# Exploring the interface between a minibinder and a bacterial antitoxin

The target is a bacterial antitoxin.

Target sequence: MTTTNVTELRKNLFNTIDSVIKFNETVQVVTKNGNAILLSEEDYNALLETVYLMSQPGLVSKIKEGEKEKTSEMSEFNPNEEW

Starting binder: SRKKSRLSIYAAILRRILPVDSKPAEDALEAFEKAAKSSSDSFSLSSLIREFREKLSPGKARIGKAATDVIRMLLRIAAQ

Structure prediction before any mutation:
């Protein structure tokens, strides 16, 4: 994450925005009244989707179960199983 | 758009639950991740997840029951 101030941001506005969009760079803008964050629309939407998925009943707990499954507990994937 | 964001998060979830030593699972996930990077507006998320599921075909991948349930839940969510 890159840190800047309002004066430097104004001086480099186009290049800063371009870097945020092209490289998903996160920029912190420090001011005497508080800080702001510049992030790409892609990263912003990723945060929103994460929040949405965390609200889905049972999803997070099932992901945690899946992370702990051992190879010995796995079986051949059966496409004929009900989905 | 939220489509692109969903692809990156779904790829991250799939990578966490797939067996680390499965060539077919790794190949399916790499294809999913590549599609997520190269496409923004023309992909259906549900179609991409279905294609991923098909790459796990019998005899090619071994997968846990909870991981299968996660894929099923993601597909259902993506169809909304």
């Amino acid at each position: 994450m890159t840190t800047t101030n309002v004066t430097e941001l104004r001086k480099n506005l186009f290049n800063t925005i371009d870097s945020v969009i092209k490289f998903n760079e996160t920029v912190q803008v420090v001011t005497k009244n508080g800080n702001a964050i510049l992030l790409s629309e892609e990263d912003y939407n990723a945060l929103l989707e994460t929040v949405y998925l965390m609200s889905q009943p049972g999803l997070v707990s099932k992901i945690k179960e899946g992370e702990k499954e051992k190879t010995s507990e796995m079986s051949e994937f059966n496409p004929n199983e009900e989905w | 758009s939220r489509k692109k964001s969903r692809l990156s998060i779904y790829a991250a979830i799939l990578r966490r639950i797939l067996p680390v030593d499965s060539k077919p699972a790794e190949d399916a996930l790499e294809a999913f991740e590549k599609a997520a990077k190269s496409s923004s507006d023309s992909f259906s998320l549900s179609s991409l997840i279905r294609e991923f599921r098909e790459k796990l075909s019998p005899g090619k991948a071994r997968i846990g029951k909870a991981a299968t349930d996660v894929i099923r839940m993601l597909l259902r969510i993506a169809a909304q």

Every structure and every effect on binding described here is a computed prediction, not a measurement.

## The helices and loop facing the target

Problem: Binder R6 forms a salt bridge with target E49, and binder I77 rests against target Y52, L53 and Q56. What follows from R to K at position 6 and I to L at position 77?

Solution: The pair is predicted to be tolerated, so the starting design remains the template, the best design so far. K6 still touches target E49 without the salt bridge, and L77 retains only target Q56. That bridge appears dispensable.

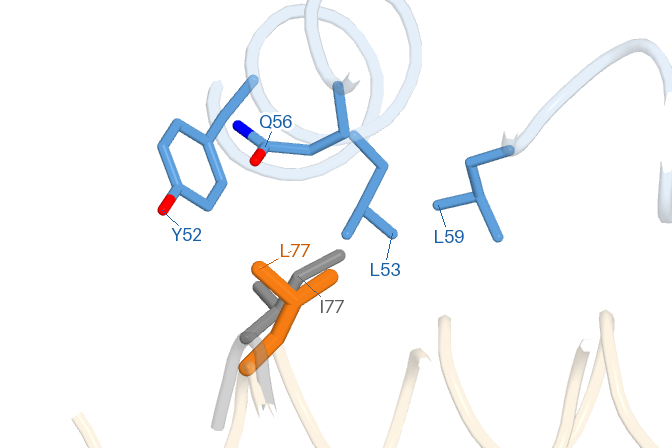
I to L at position 77, with the old side chain gray, the new one orange, and target Y52, L53, Q56 and L59 blue. In every panel, a dashed line is a polar contact in that particular model; a bond that most other predictions lack is treated as absent in the text.

Problem: Binder R6 pairs with target E49, while loop residue R62 touches target M74 and S75, hydrogen-bonding to the former's backbone. What about R to Y at position 6 and R to T at position 62?

Solution: This variant is predicted to be severely damaging. It cannot be placed reliably on the target, so contacts do not reveal which replacement is responsible.

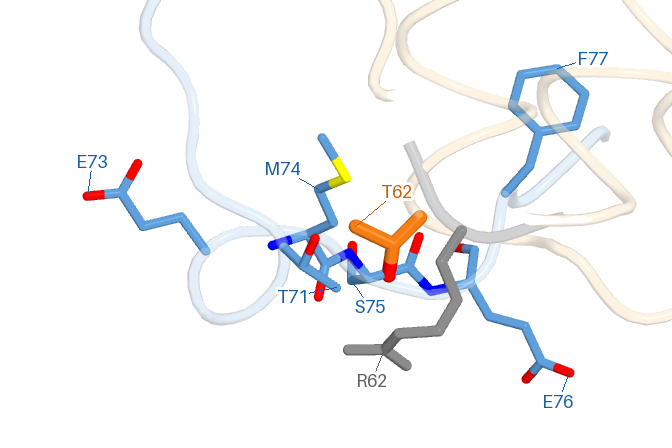
R to T at position 62, overlaid on the template's pose near target M74, S75 and E76.

Problem: Binder I63 touches target F77 and shares a backbone hydrogen bond with target S75, while binder I71 touches target W83. How do I to A at position 63 and I to Y at position 71 fare?

Solution: Together they are predicted to be damaging. A63 keeps its contacts, Y71 meets target F77 and P79, and binder M73 loses target G58 and K62. Shrinking one side chain while enlarging another may unsettle helix 4.

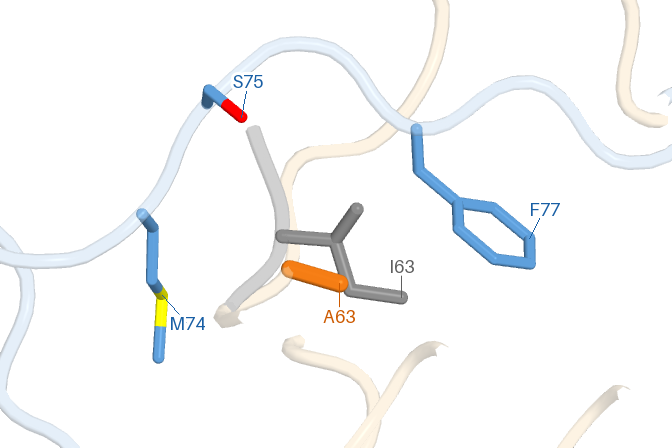
I to A at position 63, beside target M74, S75 and F77.

Problem: Binder R53 lies against target F77 and W83, and binder L74 against target L59. What comes of R to M at position 53 and L to I at position 74?

Solution: Both together are predicted to be tolerated, and the template stays. M53 keeps the same partners, while I74 only grazes target L59. Packing against these aromatic rings apparently needs no positive charge.

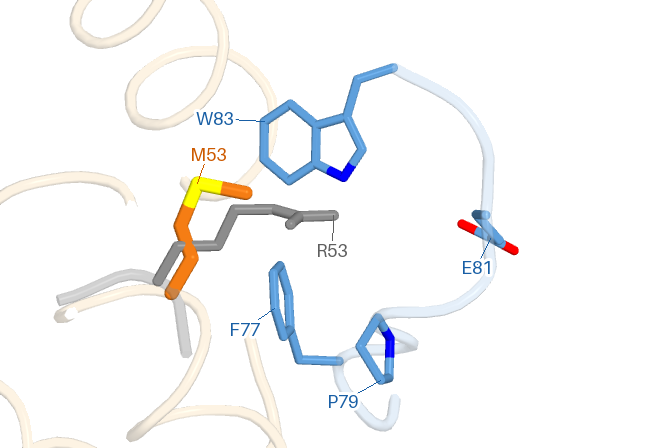
R to M at position 53, near target F77, P79 and W83.

Problem: Binder R6 pairs with target E49, and binder A61 shares a backbone hydrogen bond with target F77. What happens with R to H at position 6 and A to M at position 61?

Solution: The variant is predicted to be tolerated but is not kept. H6 touches target N45 and E49. M61 preserves the hydrogen bond, which does not involve its side chain.

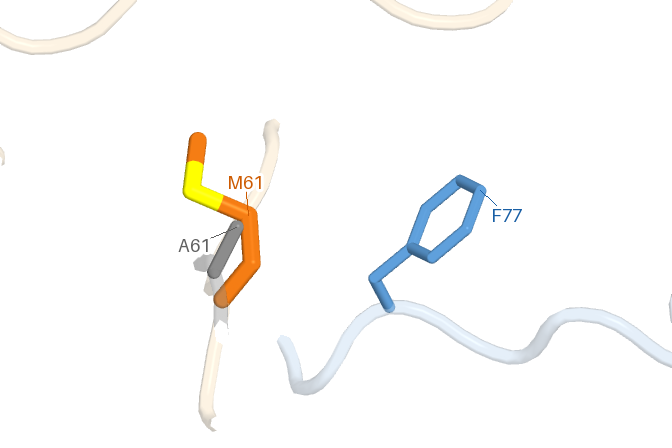
A to M at position 61, beside target F77.

Problem: Binder L56 contacts target F77, and binder L74 contacts target L59. What do L to I at position 56 and L to Q at position 74 do?

Solution: They are predicted to be highly damaging, leaving no dependable bound arrangement. Polar glutamine may suit a hydrophobic site poorly, and isoleucine's branching may strain helix 3.

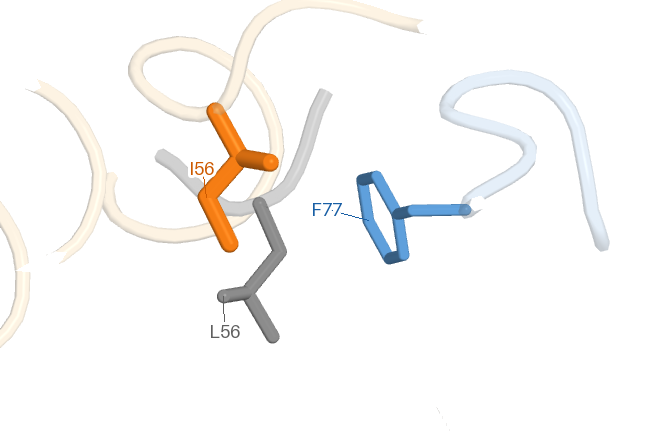
L to I at position 56, with target F77.

## Helix 1 and the packing along helices 3 and 4

Problem: Binder S8 has no consistent target contact, and binder D69 forms a salt bridge with target K62. What about S to R at position 8 and D to E at position 69?

Solution: The pair is predicted to be advantageous and enters the template. R8 forms salt bridges with target E42 and D43, while binder E69 touches target K62 without one. Matching that acidic patch is a plausible reason, though neither replacement is tested alone.

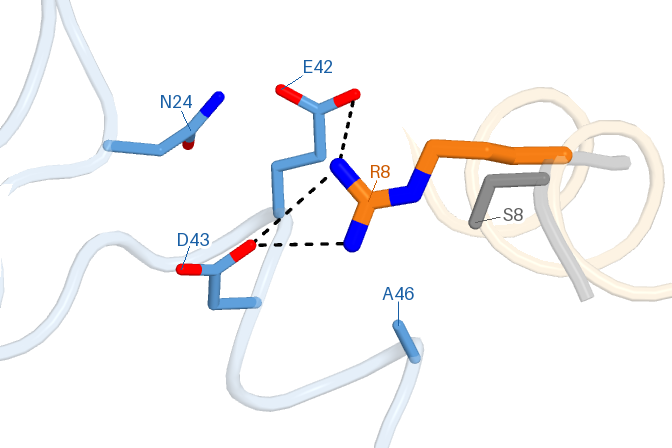
S to R at position 8, near target E42, D43 and A46.

Problem: Binder L56 touches target F77, and binder E69 touches target K62. How do L to P at position 56 and E to A at position 69 fare?

Solution: The predicted effect is damaging. P56 has no lasting target contact, whereas A69 still reaches target K62. Proline may both remove useful packing and distort helix 3.

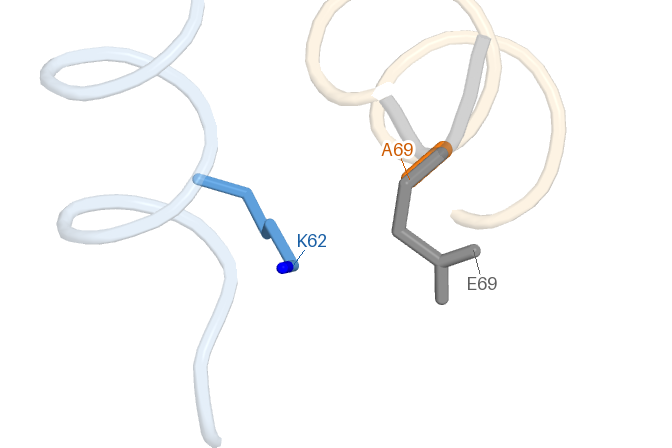
E to A at position 69, beside target K62.

Problem: Binder P19 sits against target M74, and binder L56 against target F77. What follows from P to T at position 19 and L to I at position 56?

Solution: This combination is predicted to be damaging. Both new residues keep their partners, although binder T68 loses target F77. The contacts offer no clear explanation.

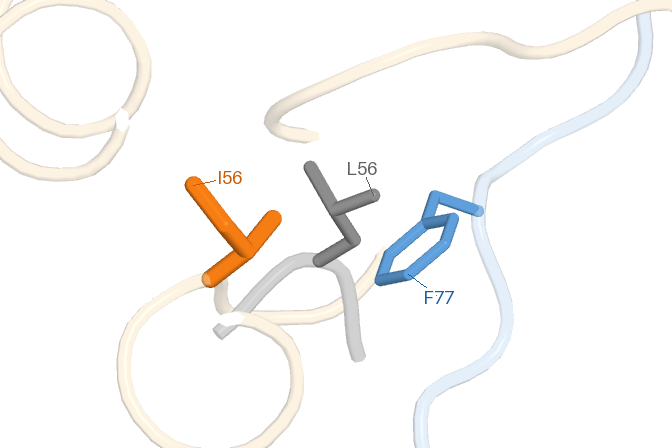
L to I at position 56 near target F77, with the template overlaid on the variant's pose.

Problem: Binder R72 leans on target W83. What does R to Y at position 72 do?

Solution: It is predicted to be tolerated, leaving the template unchanged. Y72 touches target F77 and W83, but other helix 4 residues lose packing, perhaps cancelling any gain.

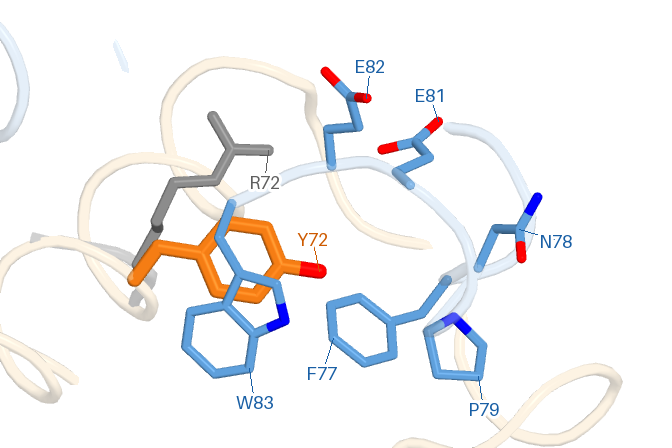
R to Y at position 72, near target F77, E81 and W83.

Problem: Binder I77 meets target Y52, L53 and Q56. How does I to M at position 77 fare?

Solution: The replacement is predicted to be damaging. M77 additionally reaches target L59, but binder L74 loses that residue and binder M73 loses target G58 and K62. The longer side chain may displace its neighbours.

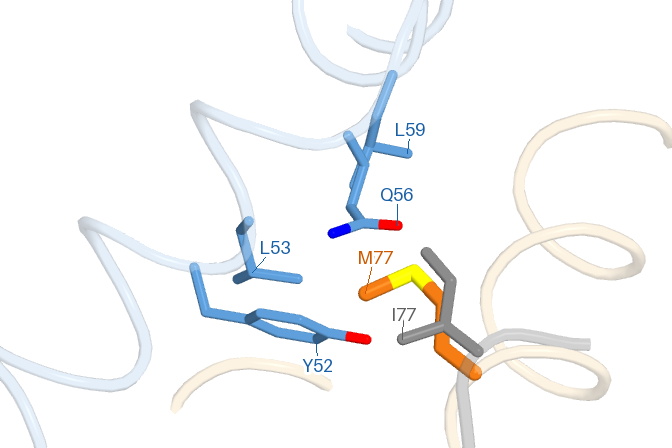
I to M at position 77, among target Y52, L53, Q56 and L59.

Problem: The backbone of binder K65 hydrogen-bonds to target E69. What happens with K to Y at position 65?

Solution: Tyrosine is predicted to be tolerated and is not carried forward. The bond persists, presumably because the main chain supplies it.

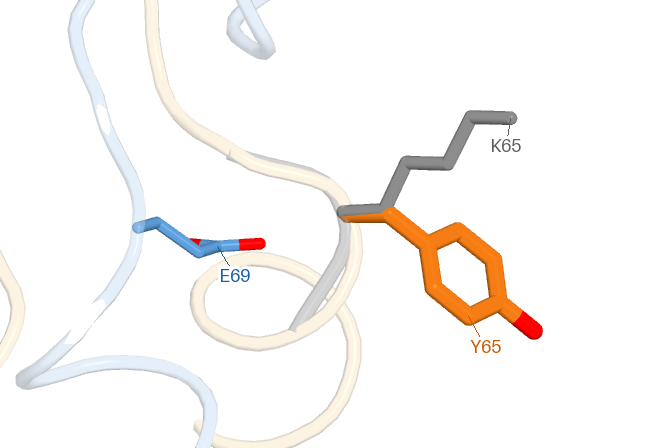
K to Y at position 65, beside target E69.

Problem: Binder I9 rests on target A46 and E49. What comes of I to V at position 9?

Solution: Valine is predicted to be advantageous and joins the template. It keeps the same partners, and binder S5 now reaches target A46. A smaller side chain may let helix 1 settle closer.

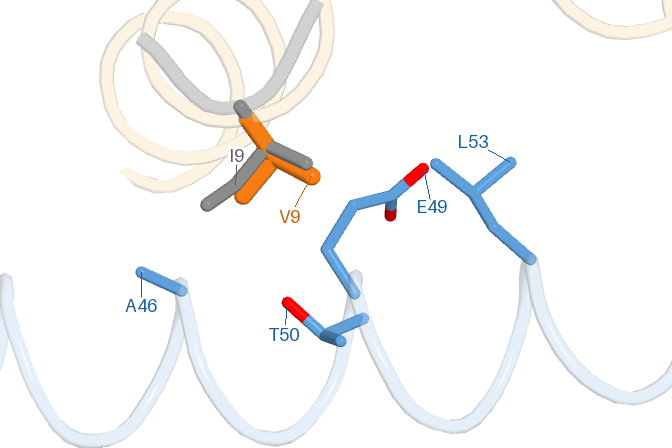
I to V at position 9, near target A46, E49, T50 and L53.

## Around target L59 and the C-terminal tail

Problem: Binder V70 touches target K62 and I63, and binder M73 touches target G58, L59 and K62. What about V to M at position 70 and M to E at position 73?

Solution: The pair is predicted to be severely damaging, and no trustworthy complex emerges. Crowding at position 70, a charge beside target L59, or both could be responsible.

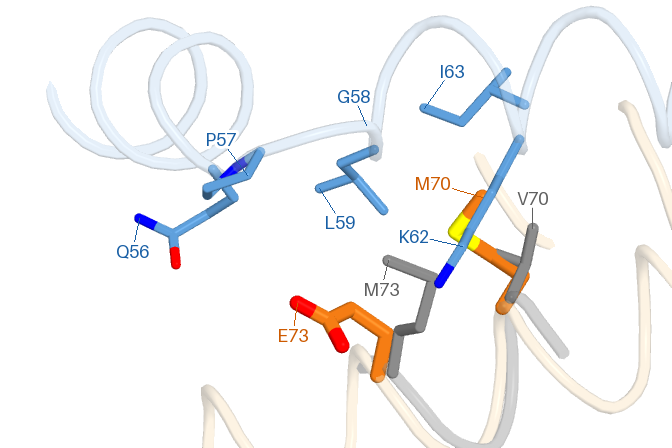
V to M at position 70 and M to E at position 73, near target G58, L59, K62 and I63.

Problem: In this template, binder R53 touches target P79, and binder R72 only brushes target E81, E82 and W83. What do R to M at position 53 and R to W at position 72 do?

Solution: They are predicted to be advantageous, and both are kept. M53 contacts target F77 and P79, and W72 packs against target E81, E82 and W83. Binder K65 and T68 also gain target W83. The large ring and flexible methionine may together give the target's tail a better hydrophobic seat.

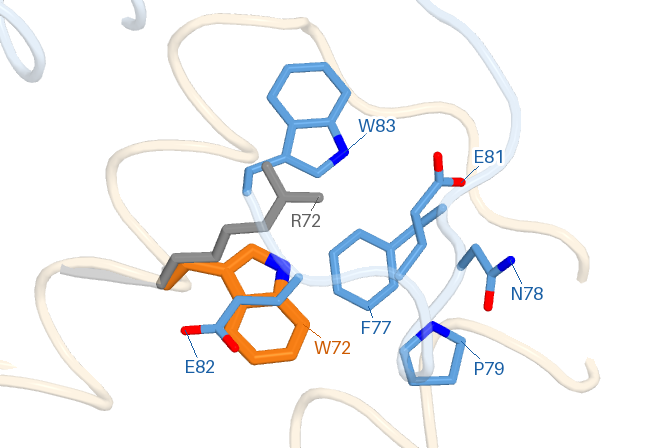
R to W at position 72, beside target E81, E82 and W83.

Problem: Binder V9 touches target A46 and E49, while binder R62 touches target M74 and S75 and bonds to the former's backbone. How do V to D at position 9 and R to Y at position 62 fare?

Solution: The variant is predicted to be damaging. D9 shifts to target T50 and L53, and Y62 adds target E76 but loses the hydrogen bond. That loss, or repulsion between D9 and target E49, may explain the result.

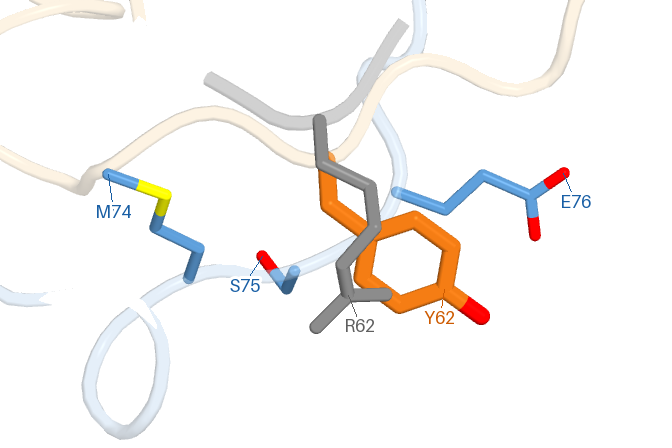
R to Y at position 62, beside target M74, S75 and E76.

Problem: Binder M73 spans target G58, L59 and K62. What follows from M to T at position 73?

Solution: Threonine is predicted to be tolerated, and the template keeps methionine. T73 touches only target L59, which binder V70 now also reaches, possibly compensating.

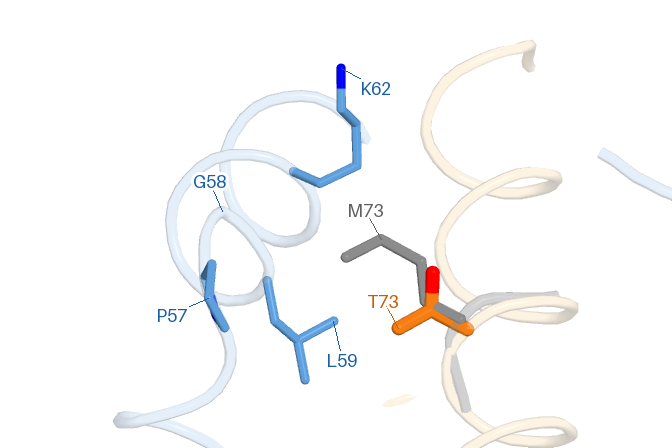
M to T at position 73, near target G58, L59 and K62.

Problem: Binder M53 contacts target F77 and P79, and binder V70 contacts target K62 and I63. What happens with M to V at position 53 and V to R at position 70?

Solution: The predicted effect is highly damaging, with no reliable placement of the binder. Arginine may be too bulky here and be repelled by target K62, though shortening residue 53 could contribute.

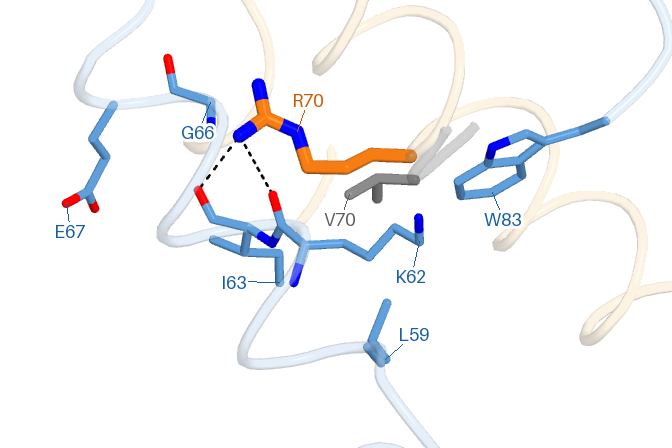
V to R at position 70, near target L59, K62 and I63.

Problem: Binder V9 meets target A46 and E49, and binder W72 meets target E81, E82 and W83. What about V to I at position 9 and W to R at position 72?

Solution: Restoring these starting residues is predicted to be severely damaging. I9 keeps the same partners. R72 bonds to the backbone of target N78 and E81, but it and binder K65, T68 and E69 all lose target W83. Releasing that ring probably adds to the cost of the larger residue at position 9.

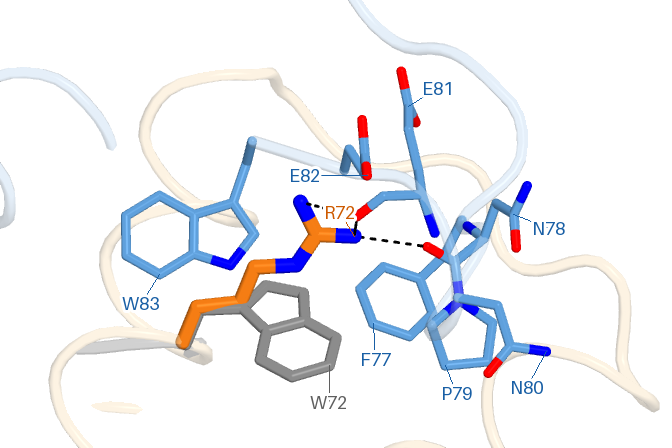
W to R at position 72, near target N78, E81 and W83.

## What this target wants from a binder

The best design carries S to R at position 8, I to V at position 9, R to M at position 53, D to E at position 69 and R to W at position 72. Together these are predicted to be strongly advantageous over the start.

Final binder: SRKKSRLRVYAAILRRILPVDSKPAEDALEAFEKAAKSSSDSFSLSSLIREFMEKLSPGKARIGKAATEVIWMLLRIAAQ

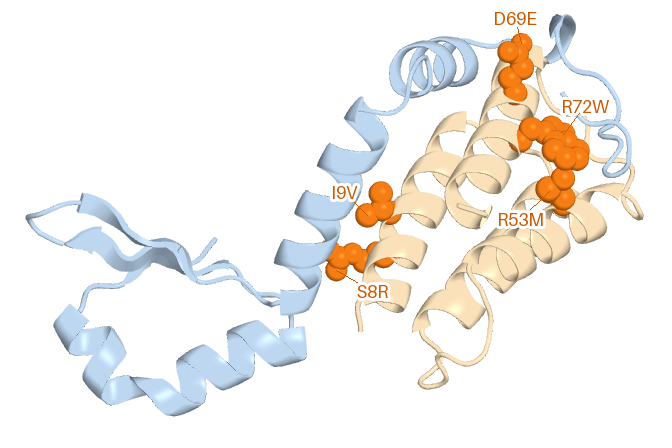
The final complex, with the target pale blue, the binder pale orange and the replaced side chains as orange spheres.

On helix 1, the predictions favor a small hydrophobic valine at position 9, and arginine at 8 facing target E42 and D43, introduced alongside glutamate at 69. Around the target's tail, they favor binder M53, L56 and W72 as a hydrophobic surface for target F77, P79 and W83. On helix 4, they favor keeping binder V70, L74 and I77 against the target stretch from L53 to I63.

Binder positions 61 and 65 bond through their backbones and accept the larger side chains tried, while position 6 accepts lysine or histidine and position 73 threonine. The predictions argue against methionine at 77. With less certainty, because these replacements come in pairs, they also disfavor long side chains at 70, acids at 9 or 73, glutamine at 74, and replacing binder L56 or R62.